# Mutating a minibinder against a betaproteobacterial DUF3299 domain-containing protein

Target sequence: MTTRRQVLRAGMLALGAPCAGIALAVDDAAPLRFADLYVGATFQEGVGAGPELKLSAKALALSGRRVTIVGFMDGILPRDGMYFMLIKEPSFLCPFHTVSFDWAGFVPIFVARPVEYVDGPVRVTGRFEAGRKTDEMGLVSHVRIYDAQLTRAR

Starting minibinder: QSYYYKLLNSPEALQQIQIFIHRASIVVERMEENGATNLPEAEEVLNEARELLEEFKHADESEKPELVERYIELMDEFERLWREYMREHGAVLR

Structure prediction before any mutation:
Amino acid sequence: MTTRRQVLRAGMLALGAPCAGIALAVDDAAPLRFADLYVGATFQEGVGAGPELKLSAKALALSGRRVTIVGFMDGILPRDGMYFMLIKEPSFLCPFHTVSFDWAGFVPIFVARPVEYVDGPVRVTGRFEAGRKTDEMGLVSHVRIYDAQLTRAR
Amino acid sequence: QSYYYKLLNSPEALQQIQIFIHRASIVVERMEENGATNLPEAEEVLNEARELLEEFKHADESEKPELVERYIELMDEFERLWREYMREHGAVLR
Repeated sequence: MTTRRQVLRAGMLALGAPCAGIALAVDDAAPLRFADLYVGATFQEGVGAGPELKLSAKALALSGRRVTIVGFMDGILPRDGMYFMLIKEPSFLCPFHTVSFDWAGFVPIFVARPVEYVDGPVRVTGRFEAGRKTDEMGLVSHVRIYDAQLTRAR
Repeated sequence: QSYYYKLLNSPEALQQIQIFIHRASIVVERMEENGATNLPEAEEVLNEARELLEEFKHADESEKPELVERYIELMDEFERLWREYMREHGAVLR
């Protein structure tokens, strides 16, 4: 005398039913301004020591997160269009002197897709990183944005 | 003089020189692609900047004033060459 038990386990294949309720959507990009990048005067005087560059608490907290920032494209654009320097103000002076002396005035941008030069203000949105880094091209930066998308800002 | 003083007293001087070299190398590549007549001069300035960077890494404090002066001269010379290139090719190569 043998009783067979059949246990049916219905596997539920999740259909792509959207959740139509109040979304817990995270803002895609946090606003960032050039003034948010560093603490005040960034030089530290000392015997045998030069200035010390200090990232702001906001910049450090945003590291690894998506940000959006408005600035200008500098005029030095690689042929492949995959990189540019975002600058705080339109350069009307030598681009080599301006960038060389003002860390707080620029952010390296690595775009997701090739870009062309845009005259006038632009909005950059992408993944922000804070901290000193030397990249594979030998570029030293303290802040940068990866996977960036570029739109005009009016 | 403001640039001289910042560079002389700055651990960031090496980083600034590296940024200059990076940006100058992009310009030299564009000059080569477009057949710039002053390409050899621009290449020489870029090579001198790379040598200067290596000297700066190992310089003692007494050597830095001369190296900073040379760097400023290299930046000024590269700007001159870049402006000549831009005049030759117009804004098309911005």

All structures and binding effects described here were computed, and none was measured.

## The N-terminal loop and the start of helix 1

The first candidate changed the binder's tyrosine 4 to glutamate, at a loop position without steady target contact. The modelled interface improved, and this became the baseline. Glu4 made no steady contact either, leaving the gain unexplained.

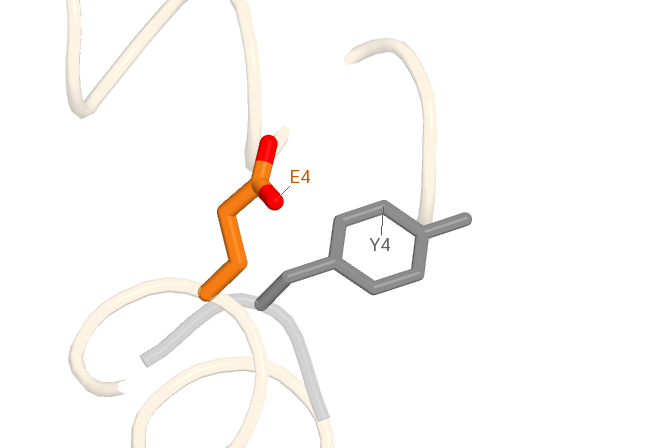
Tyrosine 4 to glutamate, with no target residue near enough to draw; close-ups show old side chains gray, new ones orange and target residues blue. The close-ups each come from a single predicted structure, whose polar contacts are dashed; the text counts only contacts that most of the models share.

Loop asparagine 9, which lay against target Phe43, was mutated to serine. The candidate came out far behind in the prediction and was dropped. It had no reliable pose from which to read a cause.

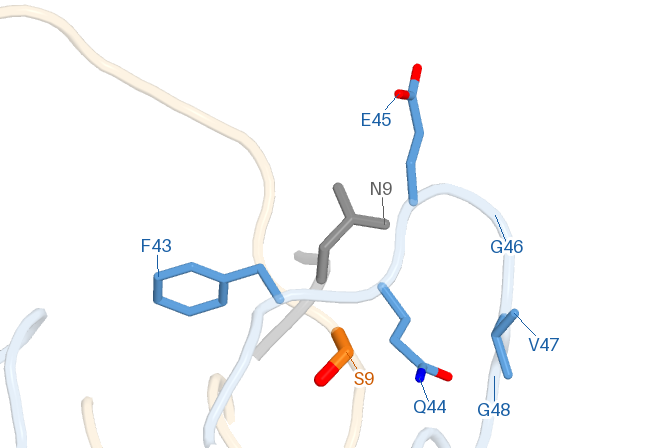
Asparagine 9 to serine, with target residues Phe43 through Gly48.

In helix 1, serine 10, also against target Phe43, became valine. This was predicted to be deleterious, and serine stayed. Val10 only grazed target Ser100 and Trp103, and its branched side chain may have suited the helix's start poorly.

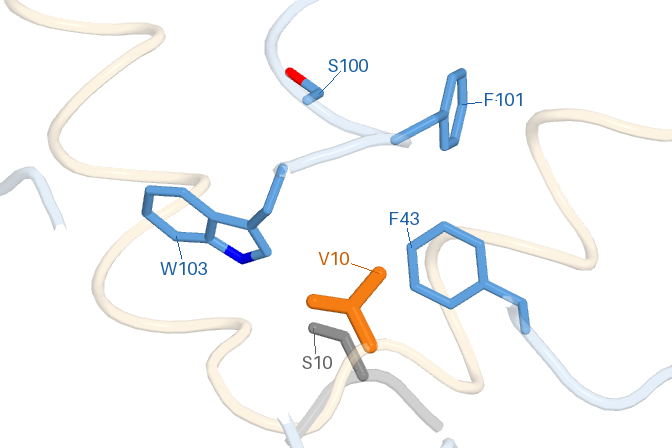
Serine 10 to valine, with target Phe43, Ser100, Phe101 and Trp103.

## The helices facing target Phe101 and Trp103

Changing methionine 75 to alanine shortened a helix 3 side chain that touched target His97 and Phe101. The modelled interface deteriorated, so methionine was retained. Ala75 reached only His97, suggesting that methionine's nonpolar length was useful.

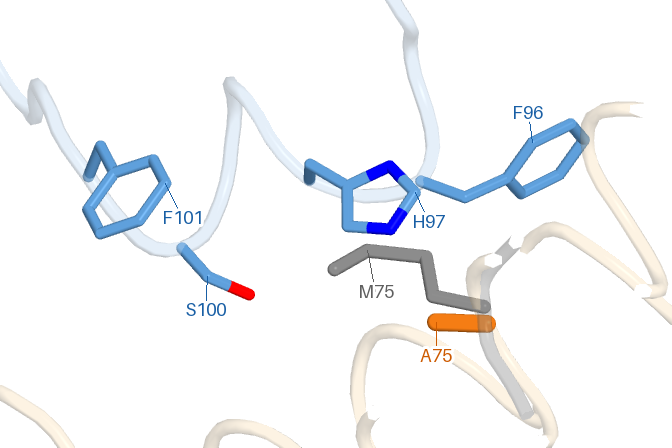
Methionine 75 to alanine, with target Phe96, His97, Ser100 and Phe101.

The next candidate took histidine 22 to tyrosine, where helix 1 met target Met137 and Leu139. The mutation was expected to hurt and was set aside. Tyr22 added target Tyr83, but the binder shifted and its Gln16 and Ile19 left target Trp103. The larger ring may have displaced the helix.

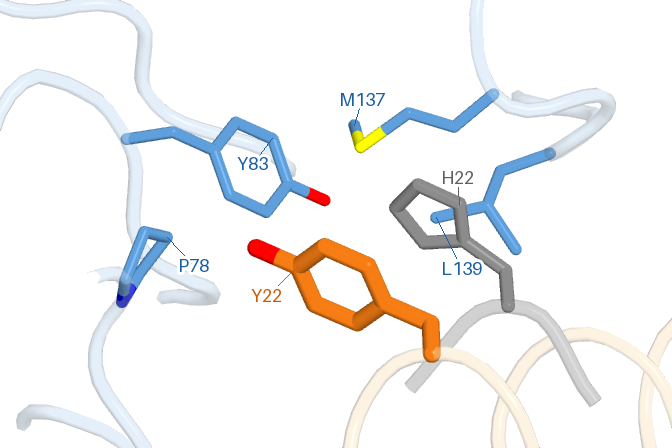
Histidine 22 to tyrosine, with target Pro78, Tyr83, Met137 and Leu139.

Glutamine 18, a helix 1 residue just brushing target Val140, was replaced with glutamate. It came out behind in the prediction, leaving the baseline unchanged. Glu18 had no steady partner, and in the shifted pose binder Glu12 lost its salt bridge to target Arg132. Why the added charge moved the binder was unclear.

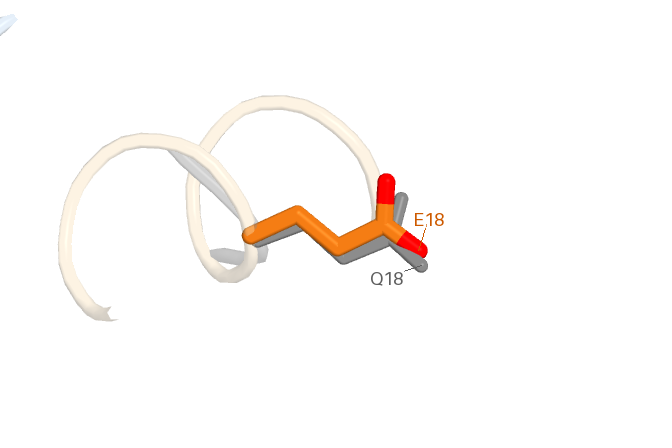
Glutamine 18 to glutamate, with no target residue near enough to draw.

Mutating glutamate 12 to proline removed that same salt bridge, a hydrogen bond to target His142, and packing against His142 and Trp103. The modelled interface deteriorated, and proline was discarded. The binder moved, with Pro12 skimming target Gln44, Gly48 and Gly50. Lost contacts or proline's rigid backbone could have been responsible.

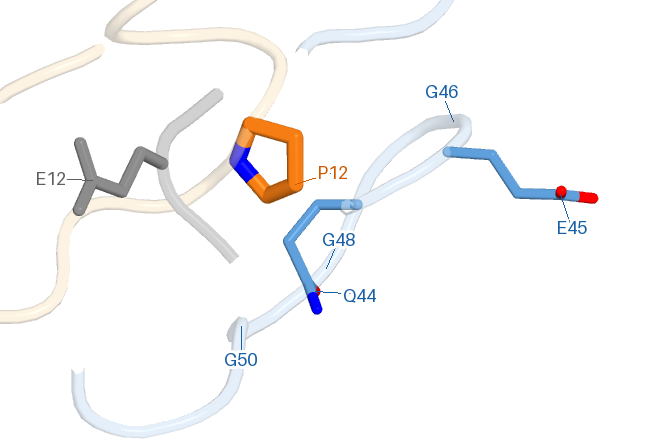
Glutamate 12 to proline, with target Gln44, Glu45, Gly46, Gly48 and Gly50.

## The far end of helix 1

Asparagine 34, which had no steady target contact, was changed to aspartate. The mutation was predicted to be beneficial and joined the baseline. Asp34 formed a salt bridge with target Arg79, plausibly offsetting repulsion from binder Arg30, now close to that arginine. Binder Glu79 also gained a hydrogen bond to target His97.

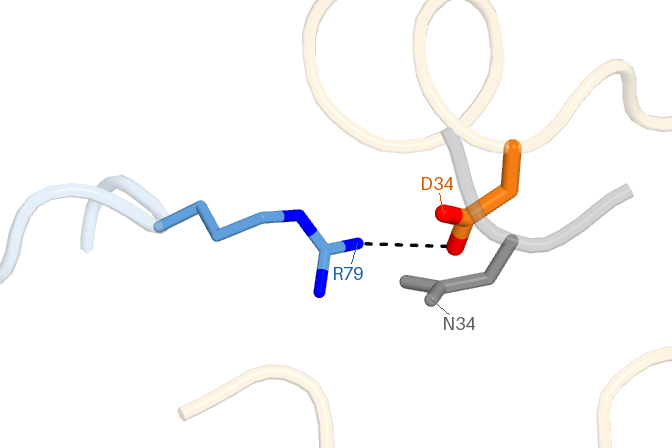
Asparagine 34 to aspartate, with target Arg79.

## The target's nonpolar surface around Phe106

Helix 1's glutamine 15, resting on target Asp102, Trp103 and Phe106, became isoleucine. The candidate came out behind in the prediction and was not kept. Ile15 touched Trp103 and Val140 but missed Asp102 and Phe106, perhaps because branching near the backbone fitted poorly.

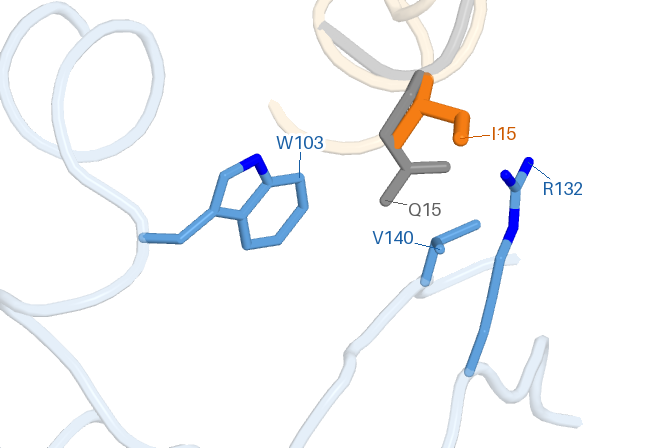
Glutamine 15 to isoleucine, with target Trp103, Arg132 and Val140.

A turn along the helix, isoleucine 19 to valine trimmed a side chain nestled against target Met85, Phe101 and Phe106. This was expected to hurt, and isoleucine remained. Val19 met Trp103 instead, while binder Arg23 lost its hydrogen bond to the backbone of target Pro95. Valine was probably too short for the nonpolar patch.

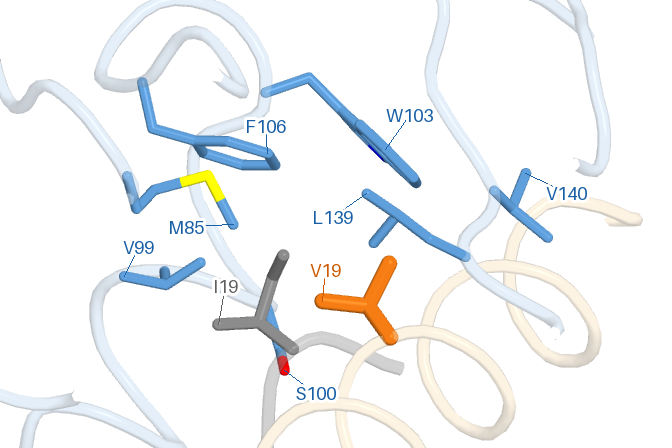
Isoleucine 19 to valine, with target Met85, Trp103, Phe106 and neighbours.

## The C-terminal loop

The binder's arginine 94, which leaned on target Tyr117, was mutated to methionine. The change was predicted to be neutral and was not adopted. Met94 only grazed target Gly75, suggesting that the Tyr117 contact contributed little.

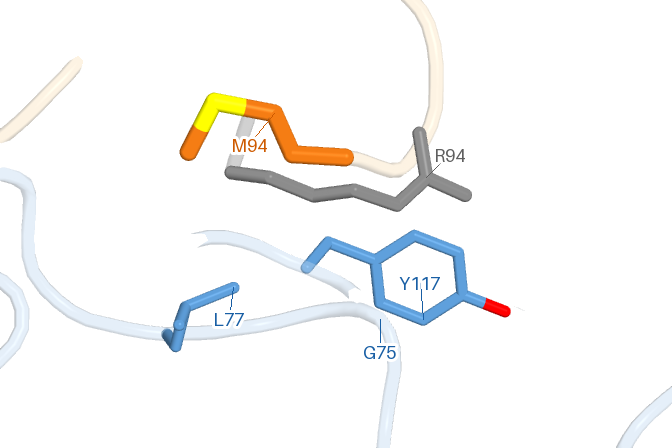
Arginine 94 to methionine, with target Gly75, Leu77 and Tyr117.

## The surface from target Ile76 to Trp103

One candidate combined three helix 1 mutations: arginine 23 to tyrosine, isoleucine 26 to alanine and valine 27 to leucine. Arg23 had formed a salt bridge with target Asp74, hydrogen-bonded to the Pro95 backbone and packed against residues including Met85 and Phe96. Ile26 had covered target Ile76, Leu77, Pro78 and Met137, and Val27 had touched Ile76 and Phe96. The modelled interface deteriorated sharply, and the set was rejected. No reliable pose emerged. Losing both charge pairing and nonpolar fit was a plausible cause, though no mutation was isolated.

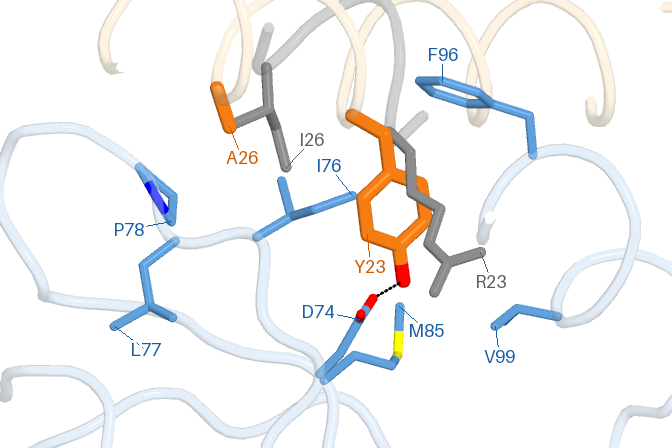
Arginine 23 to tyrosine and isoleucine 26 to alanine, with target Asp74, Ile76, Pro78, Phe96 and neighbours.

Another helix 1 set changed proline 11 to histidine, isoleucine 19 to threonine and isoleucine 26 to histidine. Pro11 had grazed target Gln44, while the isoleucines occupied the nonpolar patches described above. It came out far behind in the prediction and was dropped. The binder found no dependable placement, possibly because polar groups now faced those patches, but individual effects could not be separated.

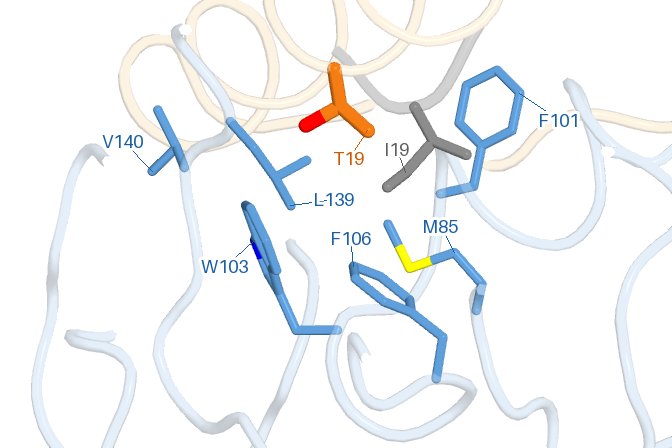
Isoleucine 19 to threonine, with target Met85, Phe101, Phe106 and neighbours.

Asparagine 9 to serine was then combined with glutamate 12 to glycine and, in helix 3, tryptophan 82 to tyrosine. In this baseline Asn9 had no steady contact, Glu12 merely brushed target Thr42 and Phe43, and Trp82 lay on target Pro95 and Phe96. The modelled interface improved, and all three were carried forward. The pose shifted: Ser9 stayed free, Gly12 skimmed target Gln44, and Tyr82 added target Ile76. The smaller ring may have fitted better, but no mutation could be credited alone. Serine 9's earlier predicted penalty evidently depended on context.

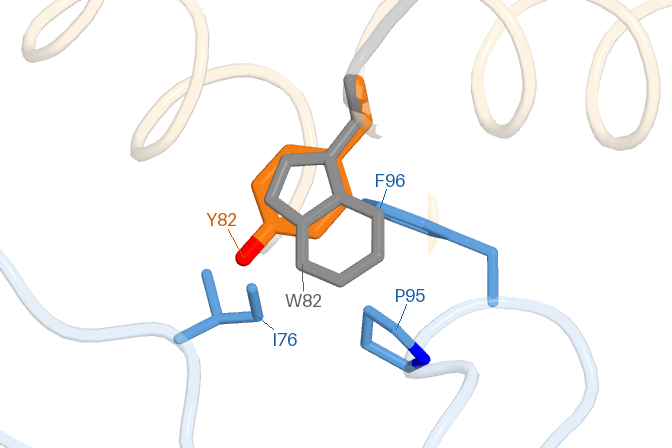
Tryptophan 82 to tyrosine, with target Ile76, Pro95 and Phe96.

Glutamine 15, now touching only target Trp103, was changed to leucine. This was expected to help and was kept. Leu15 reached target Asp102, Trp103 and Phe106, and binder Arg23 regained contact with target Phe96. Leucine branches farther from the backbone than isoleucine, which may have suited this aromatic surface, although the two were tested on different baselines.

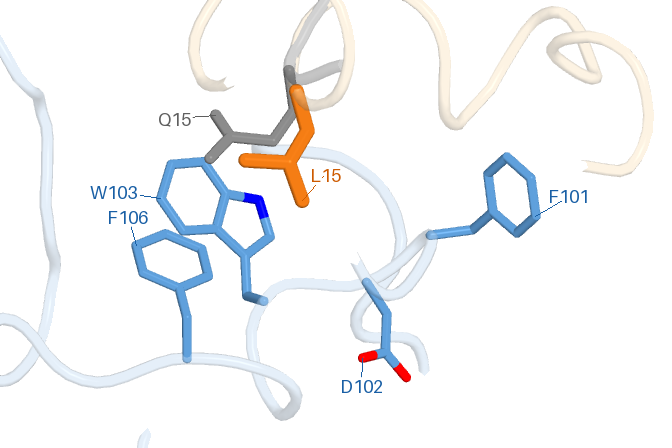
Glutamine 15 to leucine, with target Phe101, Asp102, Trp103 and Phe106.

## The interface as a whole

The best design carried Glu4, Ser9, Gly12, Leu15, Asp34 and Tyr82, and came out far ahead of the start in the prediction, with a confidently modelled interface.

Final minibinder: QSYEYKLLSSPGALLQIQIFIHRASIVVERMEEDGATNLPEAEEVLNEARELLEEFKHADESEKPELVERYIELMDEFERLYREYMREHGAVLR

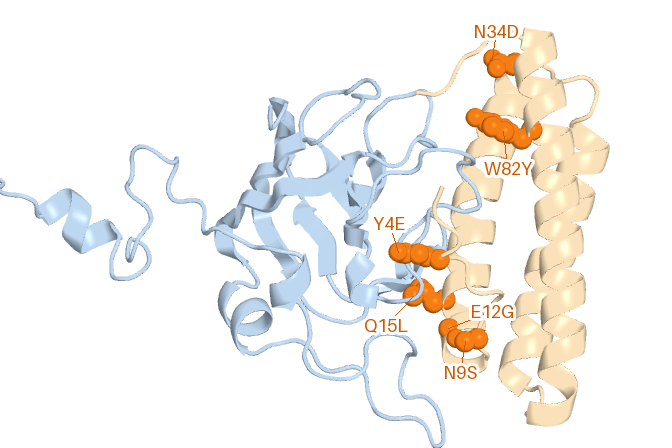
The final complex, with the target pale blue, the binder pale orange and mutated side chains as orange spheres.

The predictions favored a largely nonpolar helix 1 face: Leu15 against target Trp103 and Phe106, Ile19 against Met85 and Phe106, and Ile26 and Val27 around Ile76. Among these, binder His22 hydrogen-bonded to target Tyr83, and binder Arg23 paired with target Asp74, while acidic Glu33 and Asp34 met target Arg79. On helix 3, long Met75 and aromatic Phe78 and Tyr82 gathered around target Phe96. Support for binder positions 23, 26, 27 and 82 came only from contacts and combined mutations, and Phe78 and Glu33 were never varied.

The predictions argued against shortening binder residues 19 or 75, enlarging 22 to tyrosine, or placing valine at 10, proline at 12, isoleucine at 15 or glutamate at 18. They also disfavored the combinations that stripped nonpolar bulk from the middle of helix 1.